# Nanobody mutations at the surface of a Chloroflexota protein

A tryptophan marks this site, lying in a loop where both its ring and its backbone are open to a binder. It belongs to our target, a pyridoxamine 5'-phosphate oxidase N-terminal domain-containing protein from Chloroflexota. None of these binders has been made or assayed; structures and binding effects alike are computed.

Target sequence: MTSSTTNYFAPLEGAQFMVLTTYRANGTAVPTTVWFADAGGTLYITTNVQLKKVGRIRANPAATVAASDRVGTVQGPAIPAQARVLEPAEFPAAEAALRAKYGDLYATMTAQMDATQPPNSRIFIAVTPP

Starting nanobody: QVQLQESGGGLVQPGGSLRLSCAASGFTLSNYAMSWVRQAPGEGREWVSGIDSGDGRTDYADSVKGRFTIARDNVKNTLYLLMDSLKSDDTAVYYCAKGGPFEGFPYLDSVDSWGQGTQVTVSS

The predicted pose of the binder on its target:
């Protein structure tokens, strides 16, 4: 038996942003341009627990992702995926991946969010192959 | 707690100019991507312009590029849309839209918070 390691999300390599598409209960597609980091073939994003995408993902993990610029202009193919809201024990790995990719910008953004929002507002989502 | 209050709309002749303001409270405006979104009578909402968090990079819909300018004043915690060379097609209610953290320009369901809107009417 032979195996090779392939990155399912290889079309996202080099991208600063991605369009993450999630779905309402009625099937309506909702695209959001998000920061992301790939670590070991898992894409991580961070968000505020109260945003609507969190509820959509909890109800329906189906998603697509596509490389994009910061305004959401798609720069590559739409790739089927699934999204899962992480448990707190999983947060350190997700945060490390995002901090490694975005550096000081991530640090500044999280400091401002943590200073102005209730505790436990910042959560992480993993995006994986379907 | 988070509030966005638009102002500066009104009636203007074609070719005229307006400056829209969106006063923000309950959050630091420069920490989030912000958009202007408009809705013409009988139509869906259209993204007009956005300004990114932090360094303030901007972008515009093709329909307004070269005529509209988005700007922010971090001291006043206020977002602006400077509109020049206005056309009848620019008639709409204009909304200020706040994004969530770690997102690009907010639009429709990606909007964290909306303002109440300000009416712009371009008519001779």

Numbering is sequential along each chain, not by an antibody scheme. Each variant derives from the parent sequence, the best design up to that point.

## 1. Asp52 to Tyr, Arg57 to Tyr, Gly100 to Ala, Tyr107 to His

In the binder's CDR2, Asp52 forms a salt bridge with target Arg70, while Arg57 puts a like charge beside it. In CDR3, Gly100 grazes target Leu51 and Tyr107 has no stable partner.

In this model, the four mutations appear to improve binding, and all are carried forward. Both new tyrosines lie against Arg70, Tyr57 also reaches target Val71, and Ala100 rests on Leu51. Relief of charge repulsion may help, but this variant cannot apportion credit.

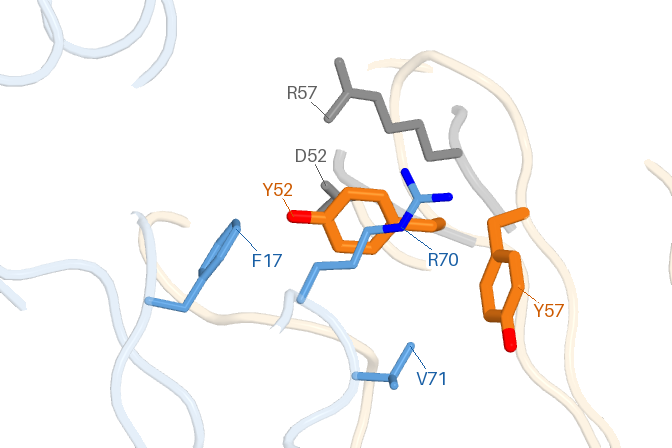
Arg57 to Tyr and Asp52 to Tyr, with old side chains gray, new ones orange, and target Phe17, Arg70 and Val71 blue. Here and below, any dashes link polar atoms that lie close in one sampled model; a bond that most other predictions lack is treated as absent in the text.

## 2. Lys98 to Asn, Glu103 to Ile, His107 to Phe, Asp109 to Val

Binder Glu103 and Asp109 pair with target Lys53 and Arg56, respectively. Lys98 brushes target Gln117, and His107 makes no lasting contact.

For this variant, predicted affinity declines sharply. The model finds no reliable placement for the binder, plausibly because two salt bridges are removed together.

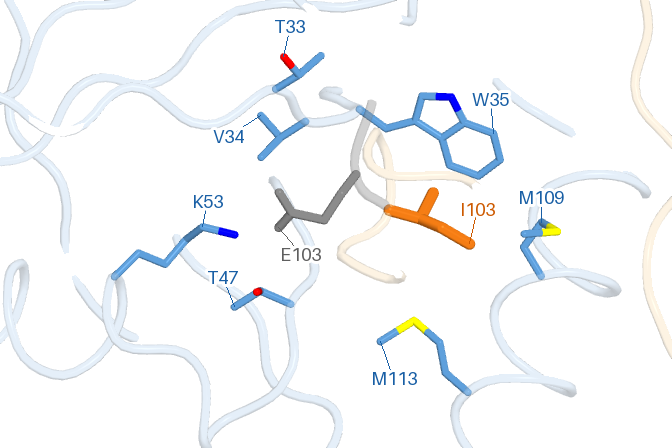
Glu103 to Ile, near target Val34 and Lys53.

## 3. Tyr52 to Arg, Glu103 to Leu

Binder Tyr52 leans on target Arg70, while Glu103 touches target Val34 and pairs with Lys53.

Next to the parent sequence, this variant is predicted to bind far worse, and its position is uncertain. Either mutation could be responsible, since one adds positive charge near an arginine and the other deprives a lysine of its partner.

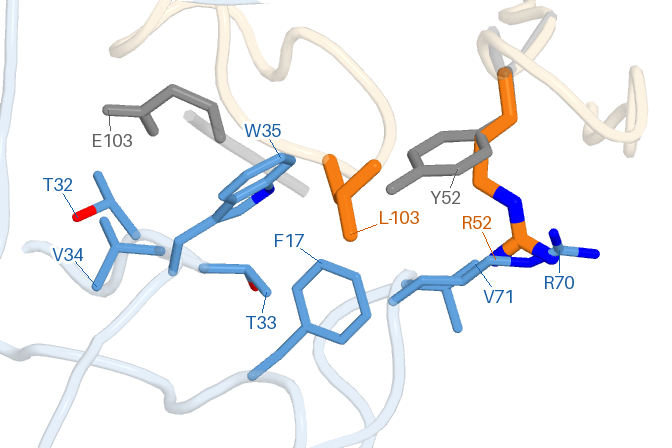
Glu103 to Leu and Tyr52 to Arg, overlaid on the parent's pose, with target Val34 and Arg70.

## 4. Tyr52 to Glu

Here only the binder's Tyr52 changes, its ring against target Arg70 giving way to an acid.

Swapped into the parent sequence, the mutation impairs modelled binding. Glu52 hardly reaches Arg70, and binder Tyr32 loses its hydrogen bond to the backbone of target Gln112. Opposite charge apparently cannot replace the ring's broad contact.

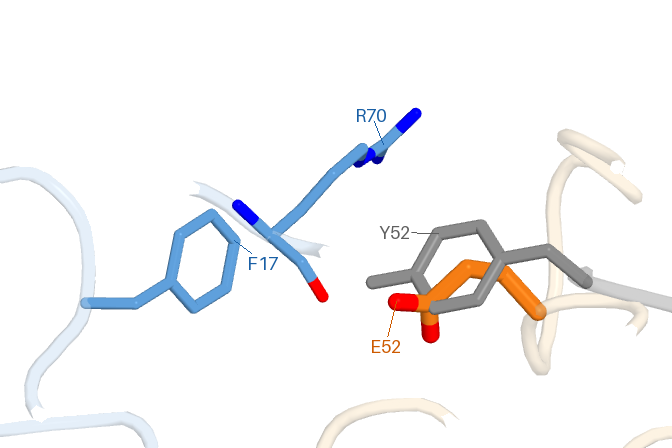
Tyr52 to Glu, with target Phe17 and Arg70.

## 5. Tyr52 to Asp

The same tyrosine, lying against target Arg70, returns to the starting aspartate.

The predicted outcome is a loss in binding strength. The salt bridge to Arg70 returns, but the Tyr32 hydrogen bond again disappears. This isolates Tyr52 as useful and suggests that an aromatic face serves better here than an ion pair.

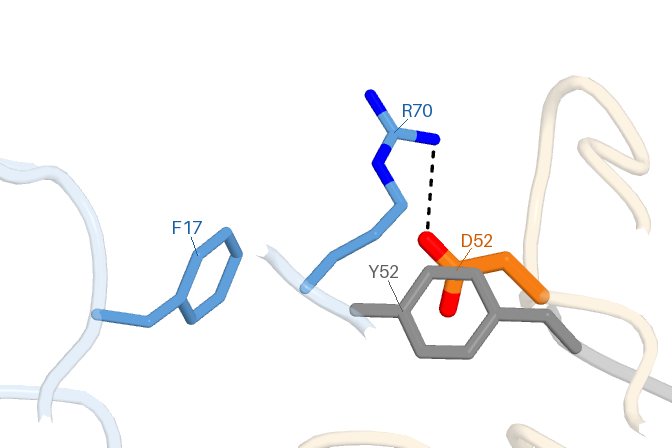
Tyr52 to Asp, with target Phe17 and Arg70.

## 6. Tyr52 to Leu, Phe102 to Gln

Tyr52 contacts target Arg70. Binder Phe102 hydrogen-bonds, backbone to backbone, with the site's tryptophan, Trp35. Its ring sits in a target pocket that includes Trp35, Thr46, Tyr106, Met109 and Met113.

In this variant, predicted recognition of the target is much poorer, with no convincing bound arrangement. A polar amide probably suits that largely hydrophobic pocket badly, though losing Tyr52 may contribute.

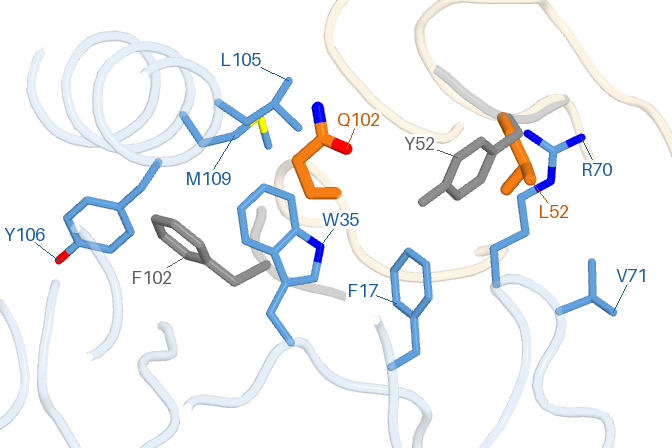
Phe102 to Gln and Tyr52 to Leu, overlaid on the parent's pose, with target Trp35, Arg70 and Tyr106.

## 7. Asn31 to Arg, Phe105 to Ile

Asn31, in the binder's CDR1, touches target Gln112. Phe105, in CDR3, rests on target Val71.

In this model, the pair appears to leave the binder better at binding, and both join the parent sequence. Arg31 and Ile105 keep those contacts, Ile105 adds a main-chain hydrogen bond with target Arg70, and binder Tyr52 now reaches target Phe17. The smaller isoleucine may let the backbones approach, although neither mutation is tested alone.

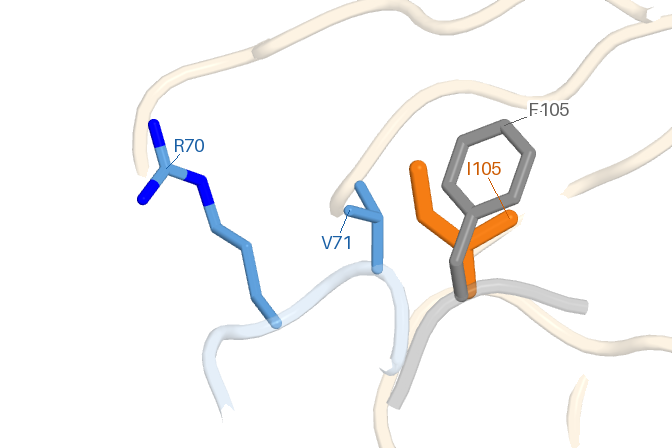
Phe105 to Ile, with target Arg70 and Val71.

## 8. His107 to Tyr

Binder His107, which only skims target Val71, reverts to tyrosine.

For this variant, computed affinity declines steeply. Tyr107 is just as peripheral, yet binder Arg31, Tyr52 and Asp59 lose contact with target Gln112, Phe17 and Val71, respectively. Local contacts do not explain this; an effect on the shape of CDR3 is possible.

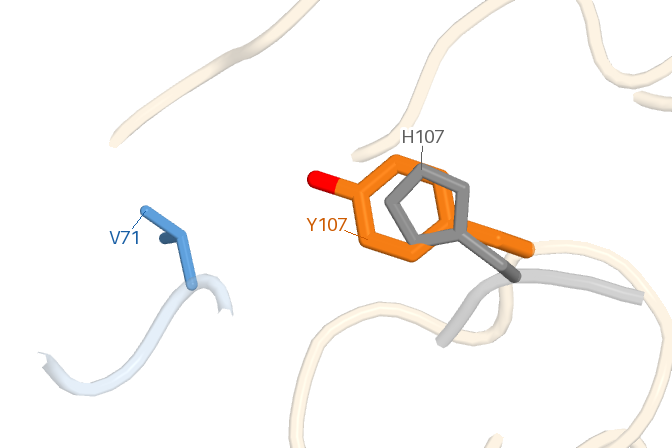
His107 to Tyr, with target Val71.

## 9. Asp55 to Trp

Asp55, in CDR2, lies against target Arg70 and forms a salt bridge with it.

Next to the parent sequence, this variant is expected to bind far worse. No dependable complex emerges, and the cause could be the lost charge, the indole's bulk, or both.

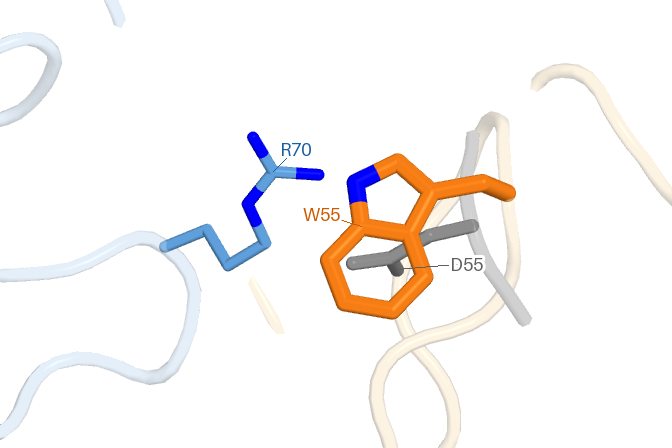
Asp55 to Trp, with target Arg70.

## 10. Tyr52 to Asp, Ile105 to Phe

Both binder positions return to their starting residues. Tyr52 touches target Phe17 and Arg70, while Ile105 touches Val71 and bonds to the Arg70 backbone.

Swapped into the parent sequence, the reversions severely impair predicted binding. Asp52 regains its salt bridge and Phe105 still meets Val71, but the Phe17 contact and the backbone bond vanish, which likely outweighs the restored ion pair.

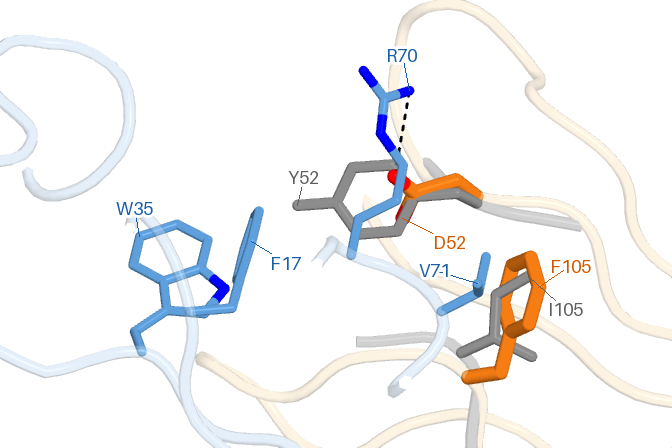
Tyr52 to Asp and Ile105 to Phe, with target Phe17, Arg70 and Val71.

## 11. Phe102 to Leu, Gly104 to Ile

Binder Phe102 occupies the pocket at target Trp35, and Gly104 makes a main-chain hydrogen bond with target Thr33.

The computed outcome is a large loss of binding, and the binder cannot be placed reliably. Leucine may underfill the pocket, or a branched residue replacing glycine may disturb the backbone pairing.

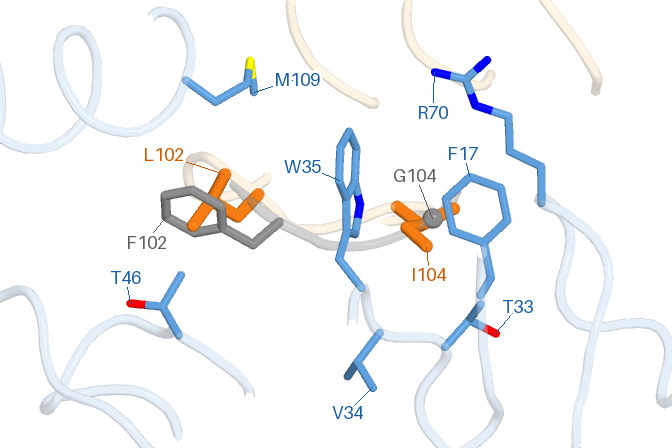
Phe102 to Leu and Gly104 to Ile, with target Thr33, Trp35 and Met109.

## 12. Tyr57 to Phe, Pro101 to Leu, Phe102 to Tyr, Asp109 to Glu

Binder Tyr57 contacts target Arg70 and Val71, and Pro101 meets target Met109 and Met113. Binder Phe102 fills the pocket, while Asp109 pairs with target Arg56.

In this variant, modelled recognition is far poorer, leaving no trustworthy contacts to inspect. Burying a hydroxyl or losing proline's rigidity could be costly, but four simultaneous mutations obscure the cause.

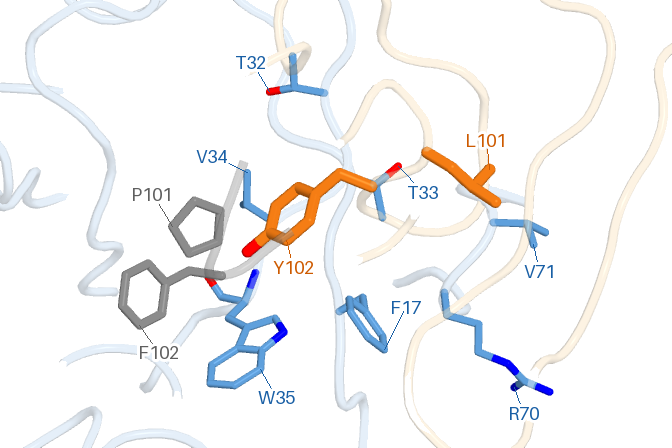
Phe102 to Tyr and Pro101 to Leu, overlaid on the parent's pose, with target Thr33, Val34 and Trp35.

## 13. Ile105 to Arg

Binder Ile105 rests on target Val71 and shares a backbone hydrogen bond with Arg70.

In this model, arginine appears to improve binding, and it enters the parent sequence. Arg105 itself only grazes Val71, but the binder shifts. In CDR1, the Gly26 backbone hydrogen-bonds to target Thr116, Thr28 bonds to target Gln112, and Arg31 moves onto target Met109. Meanwhile, Tyr52 leaves Phe17 and Arg70. The gain seems indirect, perhaps arising from a closer fit along the target helix.

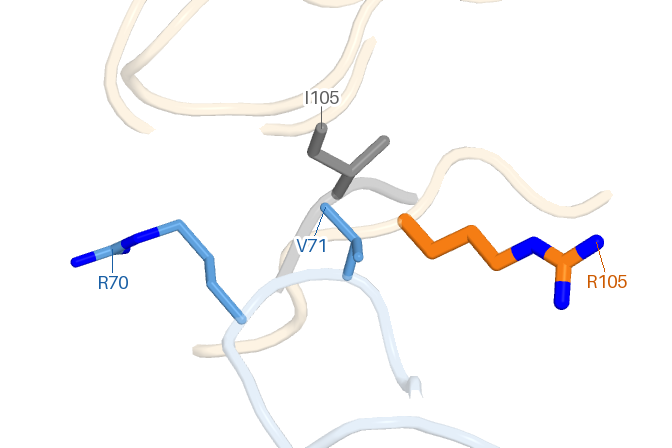
Ile105 to Arg, with target Arg70 and Val71.

## 14. His107 to Tyr, Val111 to Ile

These CDR3 residues make only glancing contacts, His107 with target Val30 and Val111 with target Leu51.

For this variant, predicted affinity falls a long way. Both replacements remain marginal, while binder Gly26 and Arg31 lose their contacts with target Thr116 and Met109, though others form. Given variant 8, Tyr107 is the likelier cause, again without a local explanation.

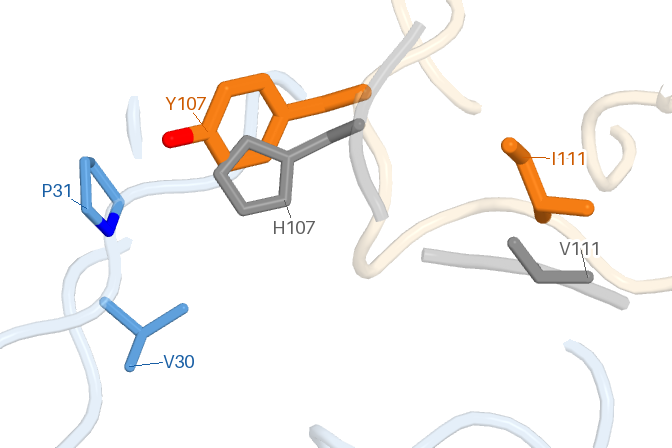
His107 to Tyr and Val111 to Ile, with target Val30 and Pro31.

## 15. Tyr57 to Ile, Asp109 to Glu

Binder Tyr57 now has no consistent partner, whereas Asp109 forms salt bridges with target Arg24 and Lys52.

Next to the parent sequence, this variant is predicted to bind much worse. Glu109 keeps Arg24 but trades Lys52 for Arg56, and binder Asp112 loses a backbone hydrogen bond to target Gln50 and its contact with Leu51. The longer acid may displace this end of CDR3, though Ile57 cannot be ruled out.

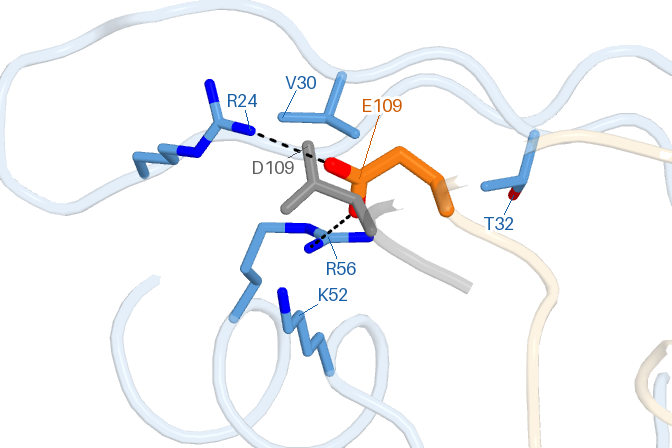
Asp109 to Glu, with target Arg24, Lys52 and Arg56.

## What the target wants from a binder

Variant 13 is the best overall, with predicted binding far better than the starting nanobody's and a moderately confident interface. It carries Arg31, Tyr52, Tyr57, Ala100, Arg105 and His107.

Final sequence: QVQLQESGGGLVQPGGSLRLSCAASGFTLSRYAMSWVRQAPGEGREWVSGIYSGDGYTDYADSVKGRFTIARDNVKNTLYLLMDSLKSDDTAVYYCAKGAPFEGRPHLDSVDSWGQGTQVTVSS

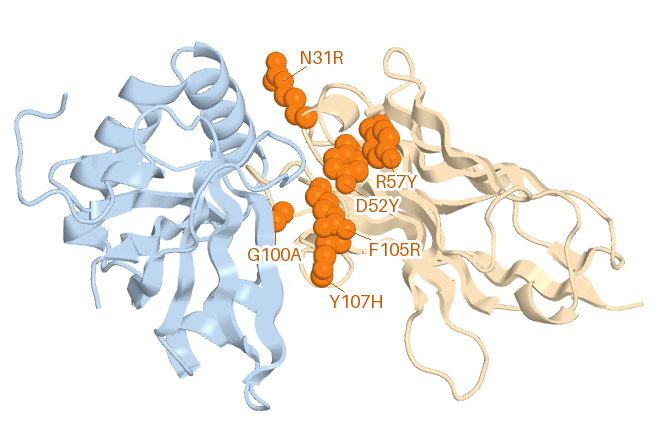
The final complex, with the target pale blue, the binder pale orange, and side chains that differ from the start as orange spheres.

The predictions favor an interface carried by CDR3. Phe102 fills the pocket at target Trp35, flanked by compact Ala100, Pro101 and Gly104. Acids face the target's basic residues, Glu103 at Lys53 and Asp109 at Arg24 and Lys52, while Asp112 hydrogen-bonds to target Asn48 and Gln50. CDR1 adds hydrogen bonds along the helix bearing Gln112. These preferences rest on contacts and combined mutations.

Single mutations give firmer predictions, each within its own parent: tyrosine over either acid at binder position 52, aspartate over tryptophan at 55, arginine over isoleucine at 105, and histidine over tyrosine at 107. The models argue against stripping the CDR3 acids, replacing Phe102, or assuming that a residue with little target contact is free to change.